# Nanobody mutations at an interface with bacterial holo-[acyl-carrier-protein] synthase

The starting design was a 119-residue nanobody (VHH) directed against bacterial holo-[acyl-carrier-protein] synthase. All structures and binding outcomes described here were computational estimates, and none was measured.

Target sequence: MIIGIGSDLIDIRRIEKTLARHGSRFTERVFTERERAKAESRKRQADTYAKRFAAKEACSKALGTGLSHGVFWRDMEVINLPSGKPTMSLTNGAEVRLQSMMPEGMKAVVHLSITDEYPMAQAFVIIEAVPA

Starting nanobody sequence: EVQLLESGGGLVQPGGSLRLSCAASGRTSDILVMAWFRQAPGKERELVSEIDGPGDTKYADSVKGRFTISRDNSKNTLYLQMNSLKPEDTAVYYCNALLLRRPDVSEYWGQGTLVTVSS

Computed backbone of the complex, before any changes:
């Protein structure tokens, strides 16, 4: 059963400006080490950063909290399944919030879809409760 | 539309201590990170320490173990406890904040407070 949904649309050029002006002070505080390593291995680093930023925004909306109530940027990590499919890994306050949304006897499945067409990037997050 | 006001600077002897404060006012929601920078005469401004929303900290090697950054979220106030002060710590100390206004980042600076370490 679907218990949360969120989306976010972002202009990659705004991420380009932020990266140019603030560098690691921005990236280290919003993205995990694994996310930074992936983005920085790409020719178009800003595209990857923007997609992950949109994913975190979408996830925070699906949680119903935004970036509040103990939900921080780095607690919502974009990762890839063995298949290469992207998903979200939630930790700390984001994980606590996620578990609080689950009906008794159920576990969370987080679905992530990301797309881009320069200069725009978009992410969708669906939080599903399934039998534990 | 964020204002940063430092206090606590002054003259102190080598080996002494000072506590700097930075009061943040205005629209302080979405603070990503707050920091102390310093600029000694004839030198470039350098990062001393920073602390983010979750409370993770970073320190310049030259101050590690002597300085402690902290934040009182209820008062929107940043602190720098400076112990075992040395003459090379003499500088104007600046409060700095980055706010994330999705996806834009705004940077704010205080006016600075002078710390002089001298016998």
């Amino acid at each position: 059963m679907i218990i949360g949904i969120g989306s976010d649309l972002i202009d990659i050029r705004r991420i380009e400006k932020t990266l140019a002006r603030h560098g690691s002070r921005f990236t280290e505080r919003v993205f995990t080490e694994r996310e930074r390593a992936k983005a920085e291995s790409r020719k178009r680093q800003a595209d990857t950063y923007a997609k992950r930023f949109a994913a975190k925004e979408a996830c925070s909306k699906a949680l119903g909290t935004g970036l509040s109530h103990g939900v921080f940027w780095r607690d919502m990590e974009v990762i890839n399944l063995p298949s290469g499919k992207p998903t979200m890994s939630l930790t700390n306050g984001a994980e606590v919030r996620l578990q609080s949304m689950m009906p008794e006897g159920m576990k969370a499945v987080v679905h992530l879809s990301i797309t881009d067409e320069y200069p725009m990037a978009q992410a969708f997050v669906i939080i599903e409760a399934v039998p534990a | 539309e964020v204002q940063l006001l430092e206090s606590g600077g002054g003259l102190v002897q080598p080996g002494g201590s000072l506590r700097l404060s930075c009061a943040a006012s205005g629209r302080t929601s979405d603070i990503l990170v707050m920091a102390w920078f310093r600029q000694a005469p004839g030198k470039e401004r350098e990062l001393v320490s920073e602390i983010d929303g979750p409370g993770d900290t970073k320190y310049a090697d030259s101050v590690k173990g002597r300085f402690t950054i902290s934040r009182d979220n209820s008062k929107n106030t940043l602190y720098l406890q400076m112990n075992s002060l040395k003459p090379e710590d003499t500088a104007v100390y600046y409060c700095n904040a980055l706010l994330l206004r999705r996806p834009d980042v705004s940077e704010y600076w205080g006016q600075g407070t002078l710390v002089t370490v001298s016998s």

Residues were numbered sequentially along each chain, without an antibody numbering scheme. The nanobody sat on a largely helical surface, where its acidic residues E50, D52, D56, D104 and E107 paired with target arginines among R14, R25, R29 and R74. CDR1 lay against target F26, R29 and V30, CDR2 reached the loop residue F72, and CDR3 covered a patch that included I10, I15, F53 and W73. Each candidate was made from, and compared with, the best design at that point, termed the parent sequence.

## CDR2 and the flanks of CDR3

The mutation D52→N replaced a CDR2 aspartate that packed on target R29 and formed salt bridges with R29 and R74. The binder was then predicted to bind far less readily, and the parent sequence was kept. No reliable pose emerged. Asparagine is close to aspartate in size, so the missing negative charge between the arginines was the likely cause.

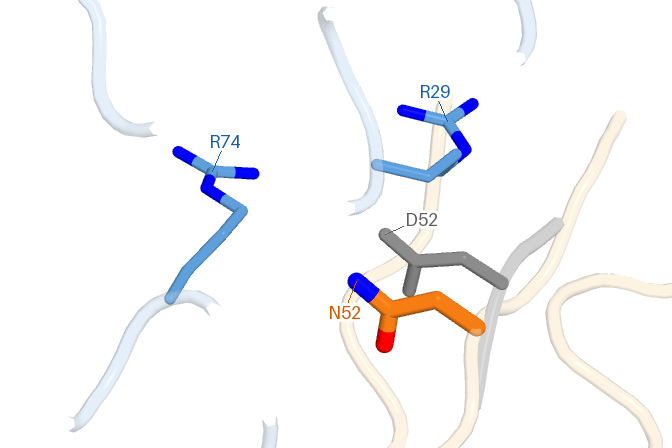
D52→N near target R29 and R74, with the old side chain in gray, the new one in orange and target residues in blue. The close-ups each come from a single predicted structure, whose polar contacts are dashed; the text counts only contacts that most of the models share.

In CDR3, L98→Y altered a leucine that rested against target R25. Benchmarked against the parent sequence, this candidate ranked far lower for predicted binding and was dropped. The tyrosine stayed against R25 and hydrogen-bonded to target H22, but binder L32 lost target F26, and binder E50 lost its salt bridge to R25 and its packing on R29. The larger ring probably disturbed its neighbours.

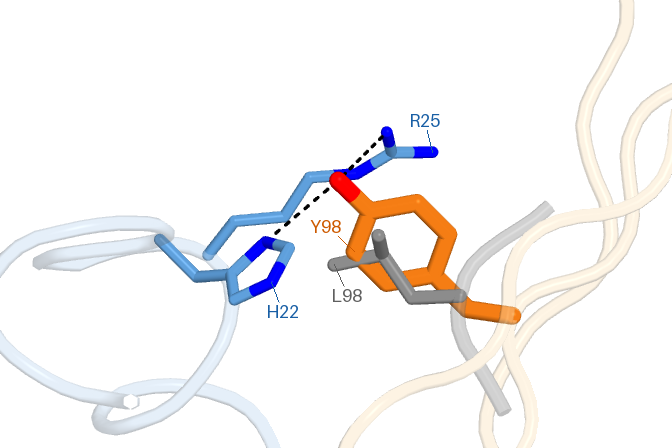
L98→Y beside target H22 and R25.

The next candidate, P54→L/D104→Q, changed a CDR2 proline lying on target F72 and a CDR3 aspartate paired with target R14. With both in place, it underperformed the parent sequence in the predictions and was not retained. L54 still met F72, whereas Q104 only grazed R14. Binder K58 also came near the like-charged target R29, against which binder E50 no longer packed. The lost salt bridge was a plausible cost, although the mutations were not separated.

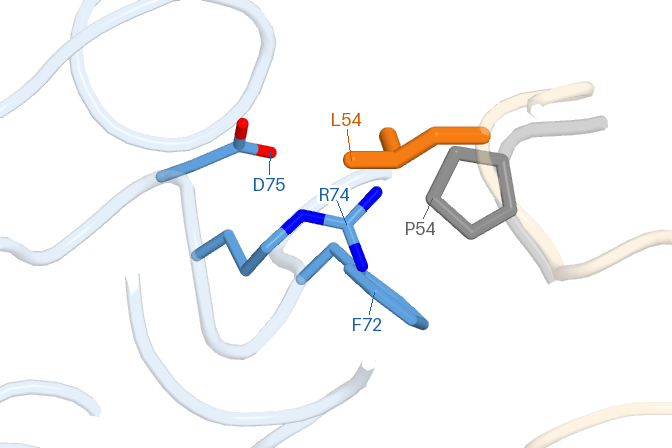
P54→L with target F72, R74 and D75.

E50→F/P54→L combined the same proline substitution with replacement of a CDR2 glutamate that bridged target R25 and R29 and packed on the latter. The pair was expected to fall far short of the parent sequence and was discarded. The complex could not be modelled with confidence. An aromatic ring cannot supply the glutamate's countercharge, which may have mattered, but its effect was not isolated.

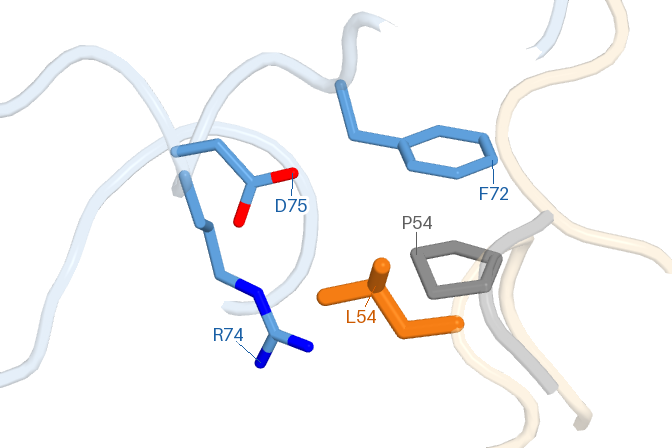
P54→L, from the E50→F/P54→L candidate, with target F72, R74 and D75.

P54→V/L98→N changed the binder residues that packed on target F72 and R25, respectively. Predicted binding was greatly reduced, and the parent sequence stood. With no dependable pose to inspect, the loss could not be assigned to either the removal of the rigid proline or the more polar side chain at 98.

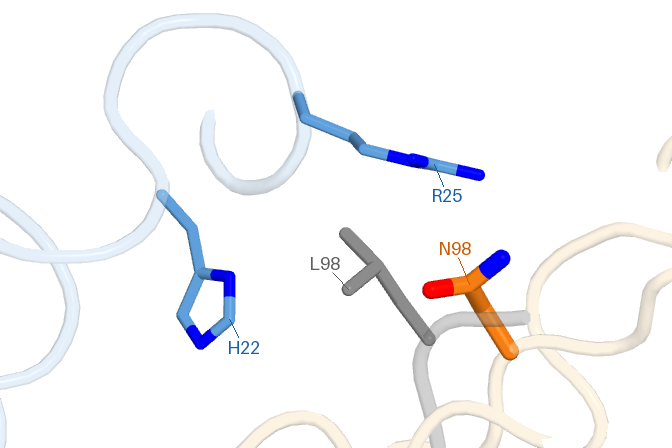
L98→N near target H22 and R25.

## CDR1 and the base and tip of CDR3

L32→Y/N96→D involved a CDR1 leucine that touched target F26, R29 and V30, and a CDR3 asparagine hydrogen-bonded to target R25. This combination improved predicted binding and became the parent sequence. Y32 packed on R29 and hydrogen-bonded to the backbone of R25, while D96 formed a salt bridge with R25. Both changes plausibly suited this arginine, and neither could be credited alone.

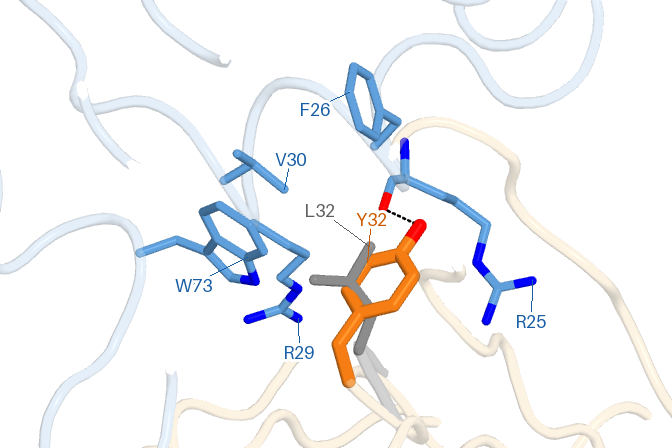
L32→Y among target R25, F26, R29, V30 and W73.

P103→I replaced a CDR3 proline that lay against target I10, R14, I15 and F53 and made a backbone hydrogen bond to T18. The binder was predicted to engage the target far less readily, so the proline was retained. Isoleucine preserved those contacts, but the surrounding loop changed. Binder L100 and R102 both left F53, and R102 traded its backbone hydrogen bond to R14 for contacts with target D8 and L9, with its positive charge now near R14. Proline probably served to hold the loop's shape as well as to fill space.

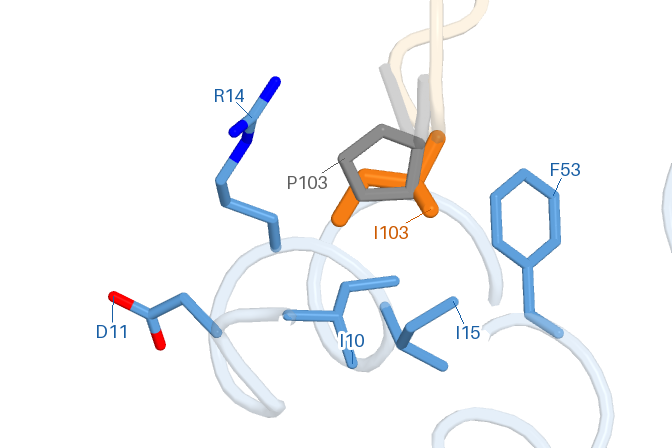
P103→I with target I10, D11, R14, I15 and F53.

## The CDR2 edge near target R74

D56→L removed a CDR2 aspartate that, in this parent sequence, formed a salt bridge with target R74 and a backbone hydrogen bond to R29. The candidate ranked lower for computed binding and was set aside. Leucine kept the backbone bond but could not pair with R74, which likely explained the decline.

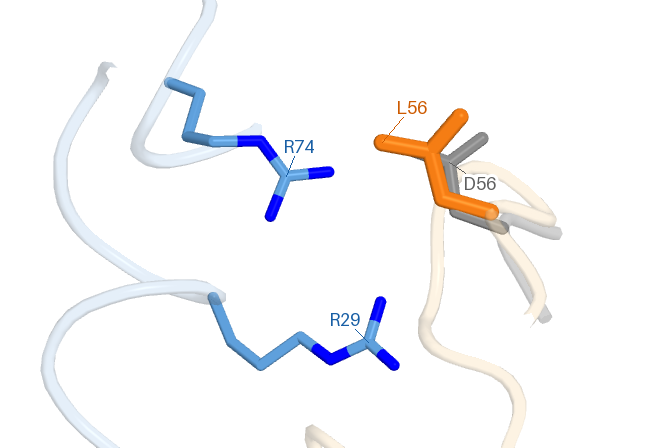
D56→L near target R29 and R74.

D56→Q placed a neutral polar side chain at the same position, again replacing the partner of target R74 and R29. It underperformed the parent sequence in the modelling, and D56 remained. Glutamine hydrogen-bonded to R74, but the salt bridge and the backbone bond to R29 were gone. Together, the two substitutions suggested that the negative charge itself was useful here.

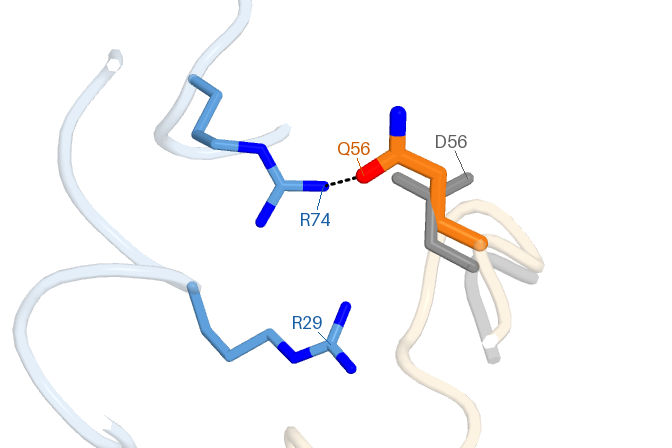
D56→Q near target R29 and R74.

## The surface around target R25, F26 and R29

Y32→R/L100→F changed the CDR1 tyrosine that contacted target R25 and R29, along with a CDR3 leucine seated against target F26, F53 and W73. With these included, the binder was expected to trail the parent sequence by a wide margin, and neither was kept. R32 only brushed target L67 and W73, while F100 lay on F26, R29 and V30, away from F53 and W73. Binder R102 paired with target D8 but approached the like-charged K61. Either the added positive charge or the bulkier ring could have driven this rearrangement.

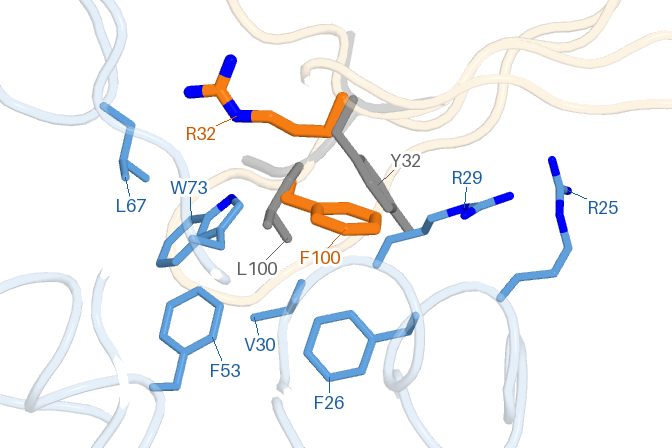
Y32→R/L100→F with target R25, F26, R29, V30, F53, L67 and W73.

L98→Y was tested again, now alongside Y32 and D96, where the leucine still packed on target R25. Predicted binding fell sharply, and the mutation was not adopted. Y98 both packed on R25 and hydrogen-bonded to it, but binder Y32 lost its bond to that residue's backbone. In both backgrounds, the tyrosine appeared to gain a hydrogen bond at a neighbour's expense.

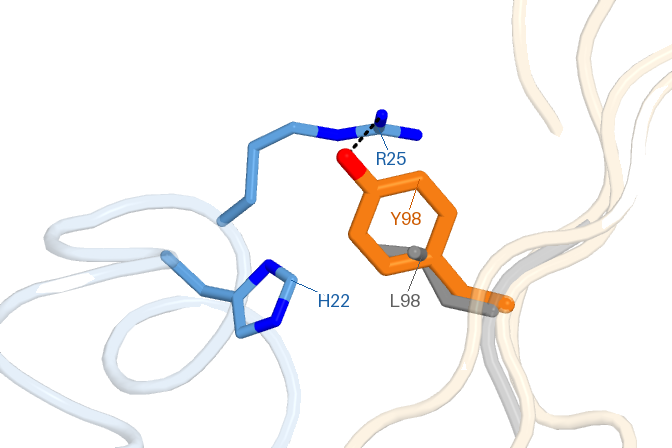
L98→Y in the Y32/D96 background, beside target H22 and R25.

V33→L lengthened a CDR1 side chain that touched target R29. This mutation strengthened modelled binding and was carried into the parent sequence. L33 reached R25 as well as R29, and binder Y32 gained packing on target F26. Arginine has a nonpolar stem beneath its charged tip, and leucine probably covered these stems more fully than valine had.

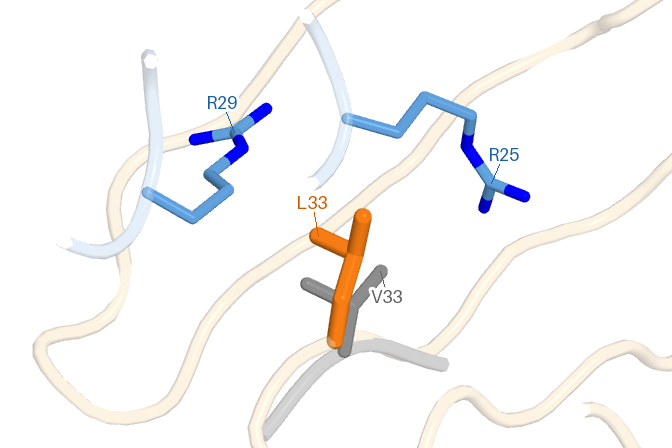
V33→L with target R25 and R29.

## Further positions across the three CDRs

G53→P replaced a CDR2 glycine that scarcely reached target F72. The binder was predicted to bind about as before, and the parent sequence was unchanged. Proline packed on F72, but this added contact brought no evident benefit.

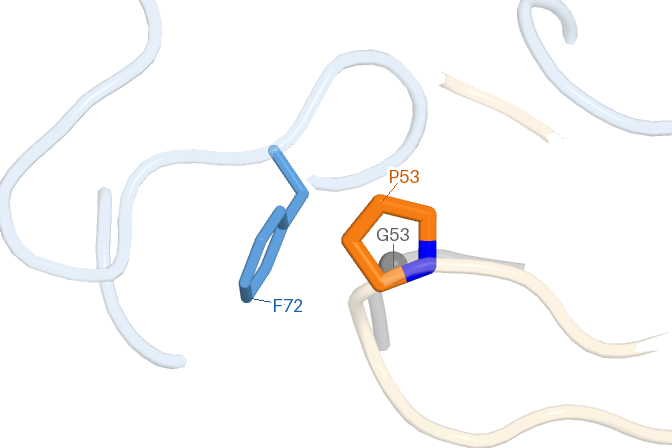
G53→P beside target F72.

L33→D put an acid in place of the CDR1 leucine lying on target R25 and R29. It ranked far below the parent sequence for predicted binding and was rejected. D33 formed salt bridges with both arginines and still packed on R29. However, binder Y32 lost its hydrogen bond to R25 and moved from F26 to W73, while binder L100 left F53 and met V30. Nonpolar packing thus seemed more valuable at 33 than further charge, perhaps because nearby binder acids already served these arginines.

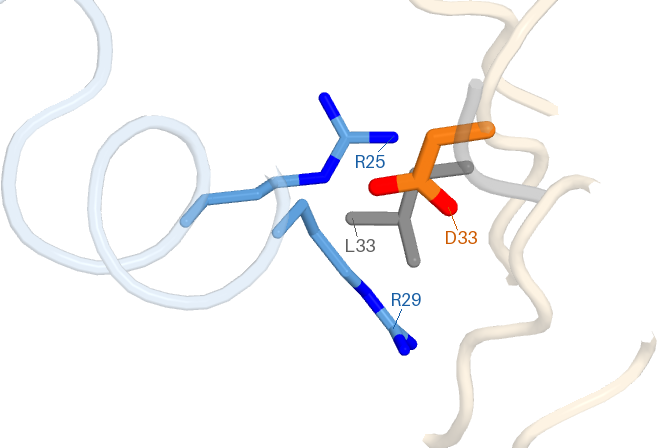
L33→D with target R25 and R29.

D96→V/L100→I altered two CDR3 residues, the aspartate paired with target R25 and the leucine against target F26, F53 and W73. In the predictions this candidate greatly underperformed the parent sequence, which was retained. No credible pose was obtained. Loss of the charge, a poor fit of the β-branched side chains, or both might have been responsible.

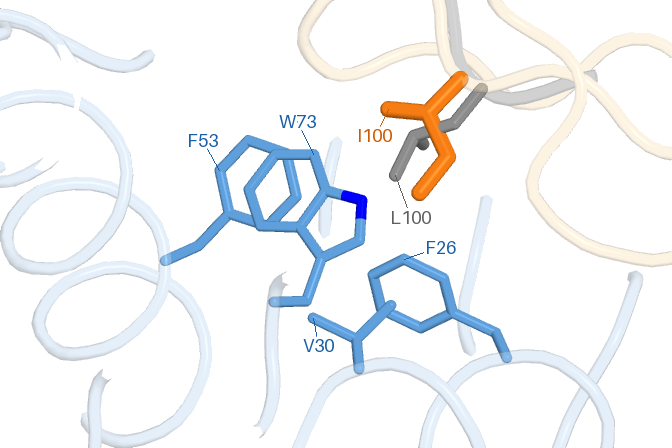
L100→I with target F26, V30, F53 and W73.

R102→G removed a CDR3 side chain that packed on target F53 and E57 and formed a salt bridge with E57; the residue's backbone also hydrogen-bonded to target R14. The candidate was expected to outbind the parent sequence and replaced it. Glycine made only marginal contact with those residues, and binder V105 lost its packing on target F26, so the contacts did not explain the gain. Less positive charge near a basic surface, or an easier turn before P103, remained possibilities.

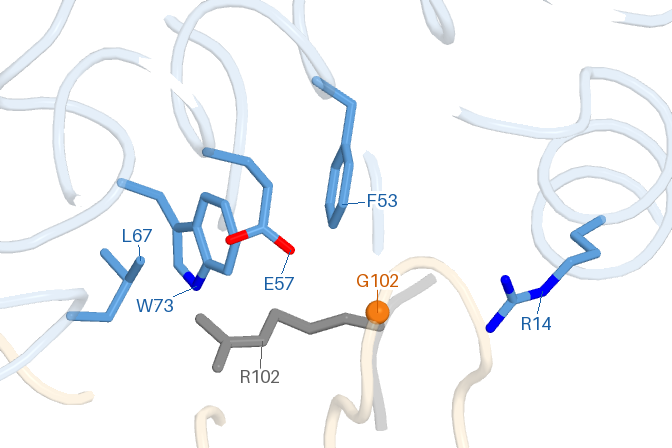
R102→G with target R14, F53, E57, L67 and W73.

G53→D introduced an acid at the CDR2 glycine on the fringe of target F72. Predicted binding was essentially unchanged, and the glycine was kept. Aspartate packed on F72 without forming a salt bridge. As with proline, the result suggested a tolerant position that contributed little.

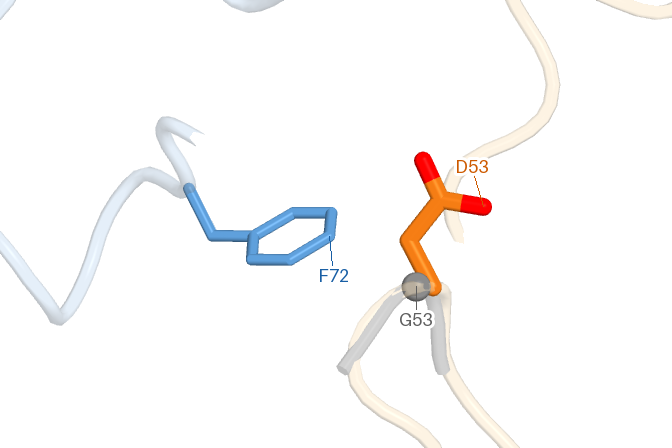
G53→D beside target F72.

## The resulting interface

The best design carried L32→Y/V33→L/N96→D/R102→G. It ranked far above the starting design for predicted binding, and its interface was modelled with confidence.

Final nanobody sequence: EVQLLESGGGLVQPGGSLRLSCAASGRTSDIYLMAWFRQAPGKERELVSEIDGPGDTKYADSVKGRFTISRDNSKNTLYLQMNSLKPEDTAVYYCDALLLRGPDVSEYWGQGTLVTVSS

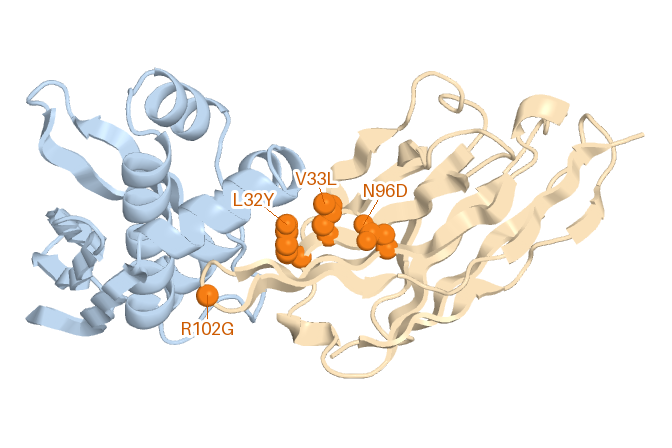
The whole final complex, with the target in pale blue, the binder in pale orange and side chains that differ from the start as orange spheres.

Overall, the predictions favored a binder that met the target's arginines with both charge and nonpolar packing. Acids at binder positions 52 and 56, facing target R29 and R74, had direct support. E50, D96 and D104 also formed salt bridges, although they were changed only in combinations. Leucine was preferred at 33, and at 98 over tyrosine, in both cases against target R25. Y32 added a hydrogen bond to that arginine's backbone.

On the target's hydrophobic patch, the favored design kept binder L100 against F26, F53 and W73, and a rigid P103 against I10, I15 and F53, with glycine preferred to arginine at 102. Binder position 53 tolerated change, whereas P54 was replaced only within pairs that fared worse. The predictions argued against neutralizing the CDR2 acids, placing a bulky ring at 98 or adding an acid at 33, and more generally against new polar contacts that came at the cost of neighbouring interactions.